How can a small protein hold on to a surface where strand edges call for backbone hydrogen bonds, hydrophobic side chains need cover, and arginines bring positive charge? This was the problem posed to a 63-residue minibinder by a site on alpha-ketoglutarate-dependent dioxygenase alkB 4, from Tetrapoda.

Target sequence: MVRLMDRDPWKLSQSGRRKQDYGPKVNFRKQKLKMADFRGLPSFSREVVQRMGLYPGLEGFQPVEQCNLDYSPERGSAIDPHLDDAWLWGERLVSLNLLSPTVVSMCREAPGSLLLSSAPAAGPEAYADCLIAPSRSVLCQEVEVAIPVPCRSLLVLAGAARHQWTHAIHRRHIEARRVCATFRELSAEFCPGGRQQEVGHELLQIALSFQGRPV

Starting binder: MSDDDKGYEITKVKAVVSPPGDDGLALTSTLEDENGKEKMNTILIDFDPPDPDKVQLYVKVKK

Here is the predicted structure of the unmutated complex.
């Protein structure tokens, strides 16, 4: 897949990243979009997009947007903590990780608590009674969750992880070239029964033609 | 993780491991509050899984 991505030009993006976009032209502030030069997702994504619907949490997932991102330690690549747009993009954010592993870091600004349980230690103390692991309650605001993301893996963020936990990749976690393909589905406003279902239908027909080149 | 990752600890998560057919392993990981209410859930599909029996999530408690 990355060899096919490298056949097309990469554009400079924020925070030392390079990008290739497949999607409509969007003004999130004004909530406006145009099909513009969007002619579909890339043909090399057809197989992975078709297989996604077989995976847990991805039943019925039909992406309309793909962004390829290229991270390099030499360019100081990172991505700052953020939440993705929820006007246009739906409940599931999907990221395919390629070339090297990384760590996705998540923080929550909203109130709440977590019950943390320590992993069992090796040795005799770890086996004593084996009835109860030690645990403690912490505030969600007091923690940063680190998710190791292997090479050749797919991360799905939905529900609270999508809407209440910011996600980032710290620069120190980019140790070699990392490439991802991010995929986004439409929000309910653009699905059948929504205010903009006609626009959503057109977007989906274009996206799933798989005739696109980076815009 | 590097020296800059000091303060991370491994925590037990409520995890479900399942195969996604021929494509490797799917791991669903959940963090909960004291009452078992879900506060975060992530799904990771690993196409080259090294060890499906070891499931860990790292948490750093800020000061």
């Amino acid at each position: 897949m990355v060899r096919l991505m490298d056949r097309d030009p990469w554009k400079l993006s924020q925070s030392g990243r390079r990008k290739q976009d497949y999607g409509p032209k969007v003004n999130f502030r004004k909530q406006k979009l145009k099909m513009a030069d969007f002619r579909g997702l890339p043909s090399f994504s057809r197989e992975v997009v078709q297989r996604m619907g077989l995976y847990p949490g991805l039943e019925g997932f039909q992406p309309v947007e793909q962004c390829n991102l290229d991270y390099s330690p030499e360019r100081g690549s990172a991505i700052d903590p953020h939440l993705d747009d929820a006007w246009l993009w739906g409940e599931r954010l999907v990221s395919l990780n390629l070339l090297s592993p990384t760590v996705v870091s998540m923080c929550r600004e909203a109130p709440g608590s977590l019950l943390l349980s320590s992993a069992p230690a090796a040795g005799p103390e770890a086996y004593a009674d084996c009835l109860i692991a030690p645990s403690r309650s912490v505030l969600c605001q007091e923690v940063e969750v680190a998710i190791p993301v292997p090479c050749r893996s797919l991360l799905v963020l939905a529900g609270a992880a999508r809407h209440q936990w910011t996600h980032a990749i710290h620069r120190r976690h980019i140790e070699a070239r990392r490439v991802c393909a991010t995929f986004r589905e439409l929000s309910a406003e653009f699905c059948p029964g929504g205010r903009q279902q006609e626009v959503g239908h057109e977007l989906l027909q274009i996206a799933l033609s798989f005739q696109g080149r980076p815009v | 993780m590097s020296d800059d990752d000091k303060g991370y600890e491994i925590t037990k998560v409520k995890a479900v491991v399942s195969p996604p057919g021929d494509d490797g392993l799917a791991l669903t990981s959940t963090l909960e509050d004291e009452n078992g209410k879900e506060k975060m859930n992530t799904i990771l599909i690993d196409f080259d899984p090294p060890d499906p029996d070891k499931v860990q999530l790292y948490v750093k408690v800020k000061k």

All structures and binding effects here were computed, and only experiments could confirm them. Each step mutated the working design, meaning the best binder up to that point.

## Step 1: Glu32Tyr + Asn41Lys

Glu32Tyr + Asn41Lys came out ahead of the start in the prediction and became the working design. Binder position 32 kept its backbone hydrogen bond to target Leu115, while position 41 still only grazed target Ala158 and Ala161. Elsewhere, the salt bridge to target Arg172 passed from binder Asp5 to Asp4, and Asp5 let go of target His173. Binder Lys60 gained a salt bridge to target Glu144, and binder Leu44 met target Ser153. The benefit may have been indirect, since neither mutated residue's contacts explained it.

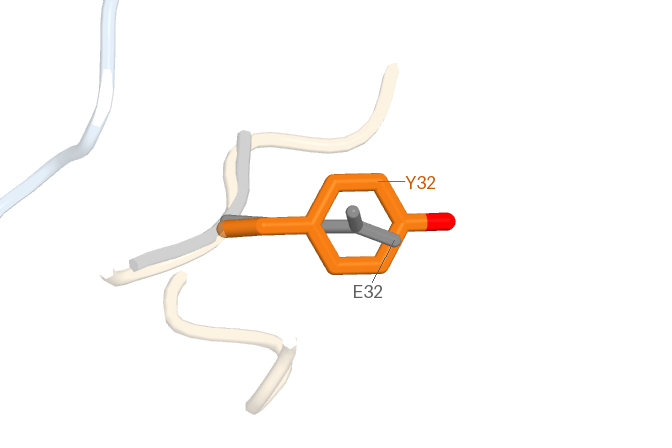
Glu32Tyr, with the old side chain gray and the new one orange; target residues, blue in close-ups, are too distant to appear here. Only one of the repeated predictions is pictured each time, with dashes for its possible hydrogen bonds; the text goes by what most predictions agree on, which may be fewer bonds.

## Step 2: Asp33Tyr + Lys62Arg

With Asp33Tyr + Lys62Arg, the binder fell far behind in the prediction, and both mutations were dropped. Binder Asp33 had lain in a loop at the fringe of target residues 113 to 115, and binder Lys62 had paired its backbone with target Glu142. The variant could not be placed reliably on the target, so the cause remained open.

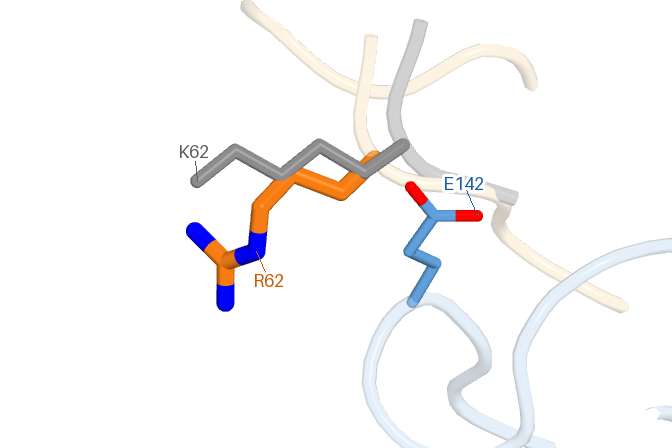
Lys62Arg, shown with target Glu142.

## Step 3: Asp5Arg + Glu34Tyr

The prediction put Asp5Arg + Glu34Tyr far behind, leaving the working design unchanged. Binder position 5 had no lasting contact in either form. Binder Glu34 had hydrogen-bonded to target Ser113, whereas tyrosine leaned on target Leu115 instead. Binder Pro20 also lost target Tyr55, and binder Asp22 lost its salt bridge to target Arg51. Trading a polar bond for ring packing may have hurt, though the charge reversal at position 5 could have contributed.

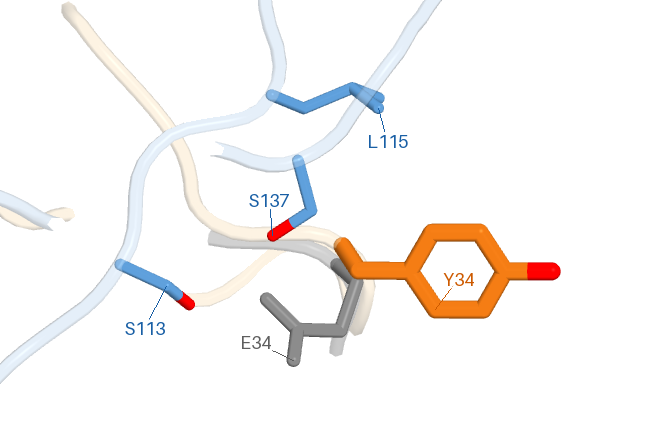
Glu34Tyr beside target Ser113, Leu115 and Ser137.

## Step 4: Tyr58Ile

Tyr58Ile came out about level in the prediction and was not kept. Isoleucine preserved the backbone hydrogen bond to target Ala146 but lacked the tyrosine's contact with target Pro148. This suggested that the ring added little.

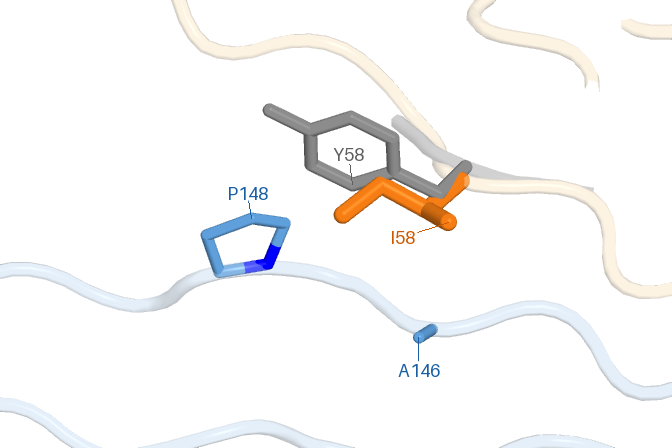
Tyr58Ile with target Ala146 and Pro148.

## Step 5: Lys39His + Leu57Phe

Lys39His + Leu57Phe finished behind in the prediction and was set aside. Binder Lys39 had sat near the like charge of target Arg108, touching target Leu114 and hydrogen-bonding to Trp165. Histidine lay against these same residues and still bonded to Trp165, which looked harmless. Binder Leu57 had spanned target Val145 and Ile147, while phenylalanine reached only Val145. A rigid ring may have fitted this aliphatic patch poorly, but neither mutation was tested alone.

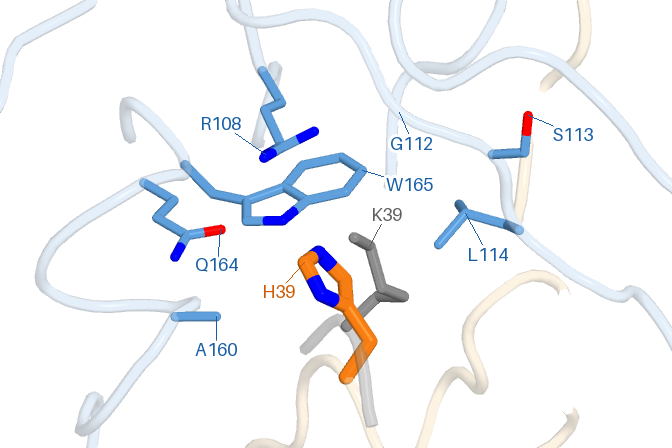
Lys39His among target residues including Arg108, Leu114 and Trp165.

## Step 6: Asp46Leu + Tyr58Glu

Asp46Leu + Tyr58Glu moved ahead in the prediction, and both mutations entered the working design. Binder Asp46 had hardly reached target residues 150 to 153, but leucine settled against target Pro150, whose nonpolar ring suits a hydrocarbon neighbour. Binder Glu58 retained the backbone bond to target Ala146 and gave up Pro148. The salt bridge from binder Lys60 to target Glu144 also disappeared. Because replacing Tyr58 had mattered little before, Leu46 was the likelier contributor, though this was not isolated.

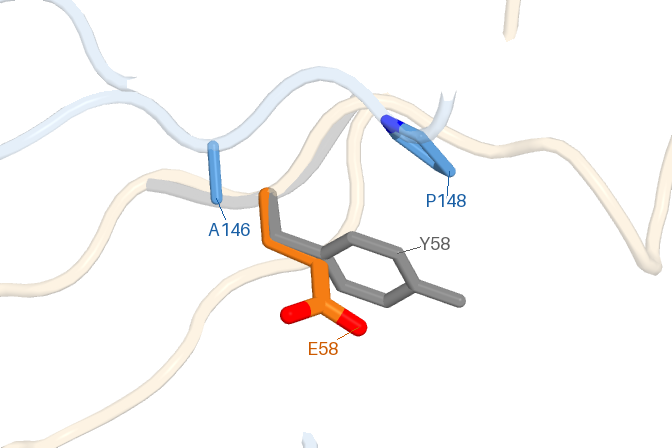
Tyr58Glu next to target Ala146 and Pro148.

## Step 7: Pro50Ile

On its own, Pro50Ile came out ahead in the prediction and was carried forward. The binder's loop proline had made no steady contact, whereas isoleucine joined Leu46 against target Pro150. Binder Asp23 also gained packing against target Tyr55. The gain belonged to this mutation, probably through fuller hydrophobic cover of Pro150, although removing a proline could also have let the loop adjust.

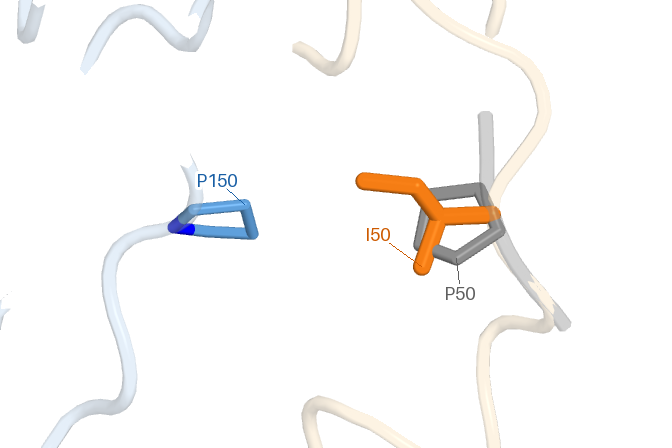
Pro50Ile with target Pro150.

## Step 8: Thr42Trp + Gln56Ile

The Thr42Trp + Gln56Ile variant landed behind in the prediction and was discarded. Binder Thr42, on a strand, had rested against target Ile147 and Leu157; tryptophan kept Ile147 but exchanged Leu157 for Leu155. Binder position 56 stayed marginal to target Ala146 and Pro148. Despite some new contacts elsewhere, binder Pro20 lost target Tyr55 and binder Val55 lost target Pro150. The bulky indole may have disturbed the surrounding fit.

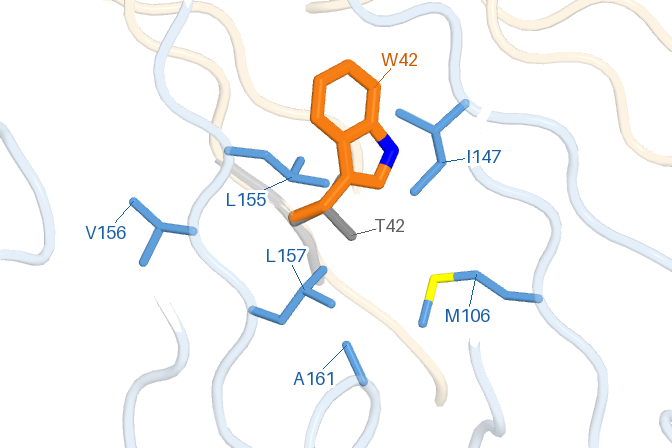
Thr42Trp amid target residues including Ile147, Leu155 and Leu157.

## Step 9: Asp4Glu + Glu9Asp

Asp4Glu + Glu9Asp made little difference to the prediction, so the working design stood. Binder position 4 kept its salt bridge to target Arg172, as did position 9 to target Arg136. Arginine's long, flexible side chain could plausibly accommodate either length of acid.

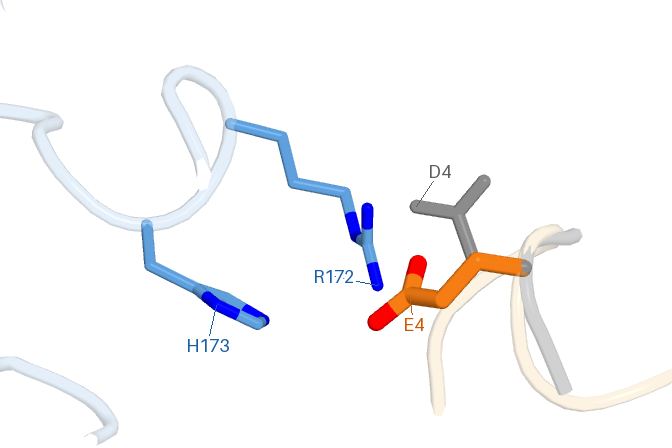
Asp4Glu near target Arg172 and His173.

## Step 10: Glu34Arg + Leu57Val

Glu34Arg + Leu57Val came out far behind in the prediction and was not adopted. Binder Glu34 had hydrogen-bonded to target Ser113 and Ser137, while arginine merely brushed target Leu115. The shorter Val57 of the binder held target Ile147 but lost Val145. The whole binder shifted, and its salt bridges to target Arg172 and Arg136 broke. Together with step 3, this pointed to a preference for a carboxylate accepting hydrogen bonds from the serines, although both steps included another mutation.

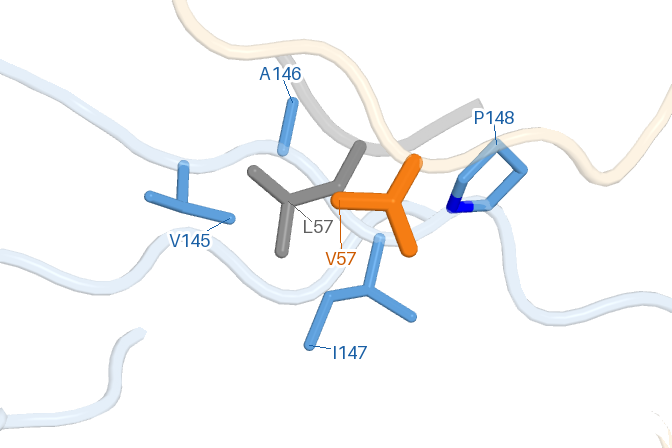
Leu57Val alongside target Val145, Ala146, Ile147 and Pro148.

## Step 11: Lys39Gln + Glu58Leu

For Lys39Gln + Glu58Leu the prediction was roughly a tie, and neither was retained. Binder Gln39 removed the like charge near target Arg108, kept the contacts with target Leu114 and Trp165, and bonded to the backbone of target Ser113. Binder Leu58 maintained backbone pairing with target Ala146, and binder Lys60 regained its salt bridge to target Glu144. More attractive electrostatics thus brought no clear predicted benefit.

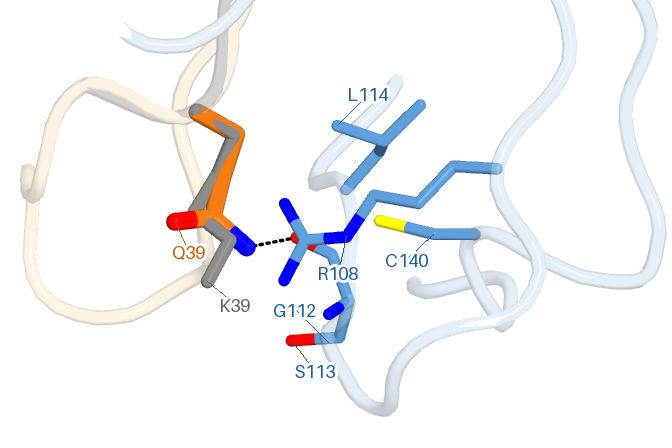
Lys39Gln with target residues including Arg108, Ser113 and Leu114.

## Step 12: Pro20Thr + Val55Arg

Pro20Thr + Val55Arg dropped far behind in the prediction and went no further. In the binder's loops, Pro20 had rested on target Tyr55 and Val55 on target Pro150. No trustworthy arrangement of the new complex emerged. Putting polar or charged groups into these nonpolar contacts was a plausible cause, but the two effects could not be separated.

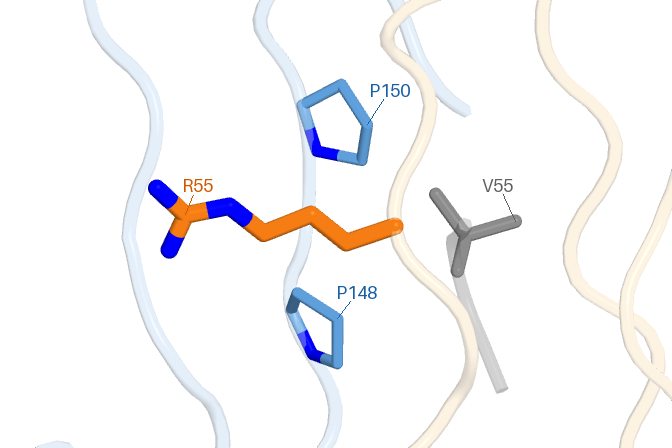
Val55Arg, shown with target Pro148 and Pro150.

## Step 13: Asp48Gln + Leu57Met

Asp48Gln + Leu57Met ran about even in the prediction, and the working design stayed as it was. Binder Gln48 replaced a salt bridge to target Arg152 with hydrogen bonds to that arginine and the backbone of target Cys151, which may have compensated. Binder Met57 touched target Val145 but not Ile147. Phenylalanine had done the same, so losing Ile147 was probably not enough to explain step 5.

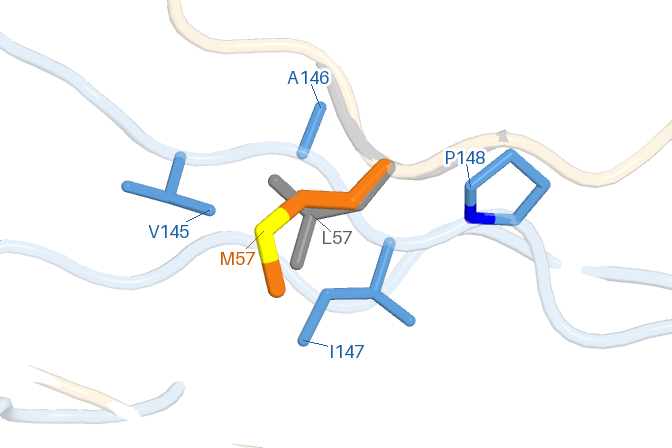
Leu57Met beside target Val145, Ala146, Ile147 and Pro148.

## Step 14: Asp33Thr

The prediction placed Asp33Thr behind, so aspartate remained. Threonine made contact with target Leu114 where aspartate had scarcely reached, but its neighbours rearranged. Binder Tyr32 moved its backbone bond from target Leu115 to Ser117, binder Leu31 moved from target Leu114 to Leu116, and binder Thr11 lost Leu116. This slip in strand pairing probably cost more than the new contact supplied.

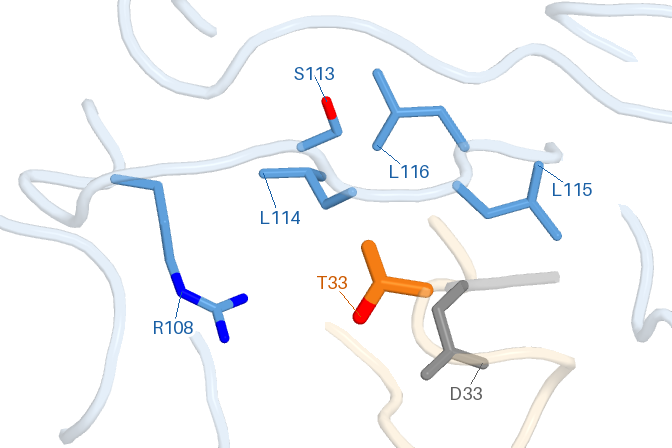
Asp33Thr with target Arg108 and Ser113 through Leu116.

## Step 15: Asp22Glu + Ile45Val

Asp22Glu + Ile45Val came out about level in the prediction and was not carried forward. Binder Glu22 lost the salt bridge that aspartate had made to target Arg51. Binder Val45 preserved isoleucine's packing against target Tyr55 and Leu154, along with the backbone bond to Leu154. The lost bridge may have been dispensable because binder Asp23 also paired with Arg51.

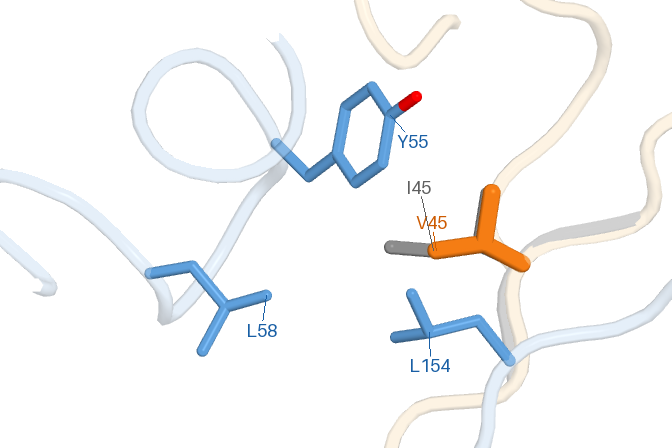
Ile45Val among target Tyr55, Leu58 and Leu154.

## The resulting design and the target's preferences

The best design overall carried Glu32Tyr + Asn41Lys + Asp46Leu + Pro50Ile + Tyr58Glu. It came out far ahead of the start in the prediction, with a confidently modelled interface.

Final binder: MSDDDKGYEITKVKAVVSPPGDDGLALTSTLYDENGKEKMKTILILFDPIDPDKVQLEVKVKK

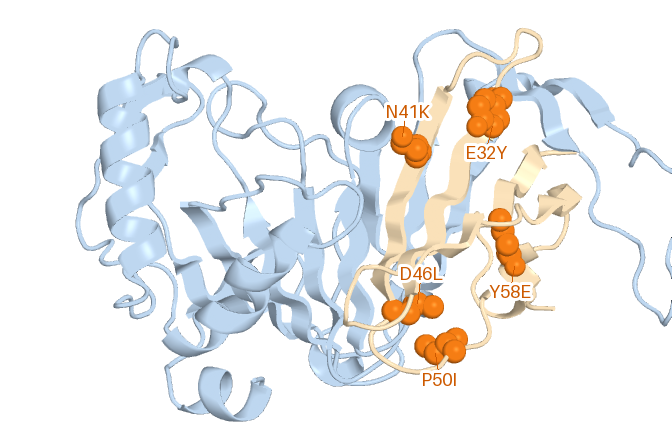
The final complex, with the target pale blue, the binder pale orange and side chains that differ from the start as orange spheres.

The predictions favored a binder built on backbone pairing, with its positions 32, 43, 45, 47, 58 and 60 bonded to target Leu115, Val156, Leu154, Arg152, Ala146 and Glu144, respectively. Binder Met40, Ile43, Leu44, Phe47 and Val59 supplied hydrophobic packing, though they were never varied. Aliphatic side chains were favored around target Pro150, most clearly binder Ile50, with Leu46 and Val55 supported only by paired mutations.

Among the binder's polar residues, the predictions favored keeping Asp33, apparently for strand alignment, and Glu34 facing the target serines. Either acid served at positions 4 and 9. There was also latitude for glutamine at 39 and 48, valine at 45, methionine at 57 and varied side chains at 58.

The predictions argued against threonine at binder position 33. Less certainly, because the mutations came in pairs, they also argued against tyrosine there, tyrosine or arginine at 34, aromatic bulk at 42 or 57, and polar or charged replacements for Pro20 and Val55.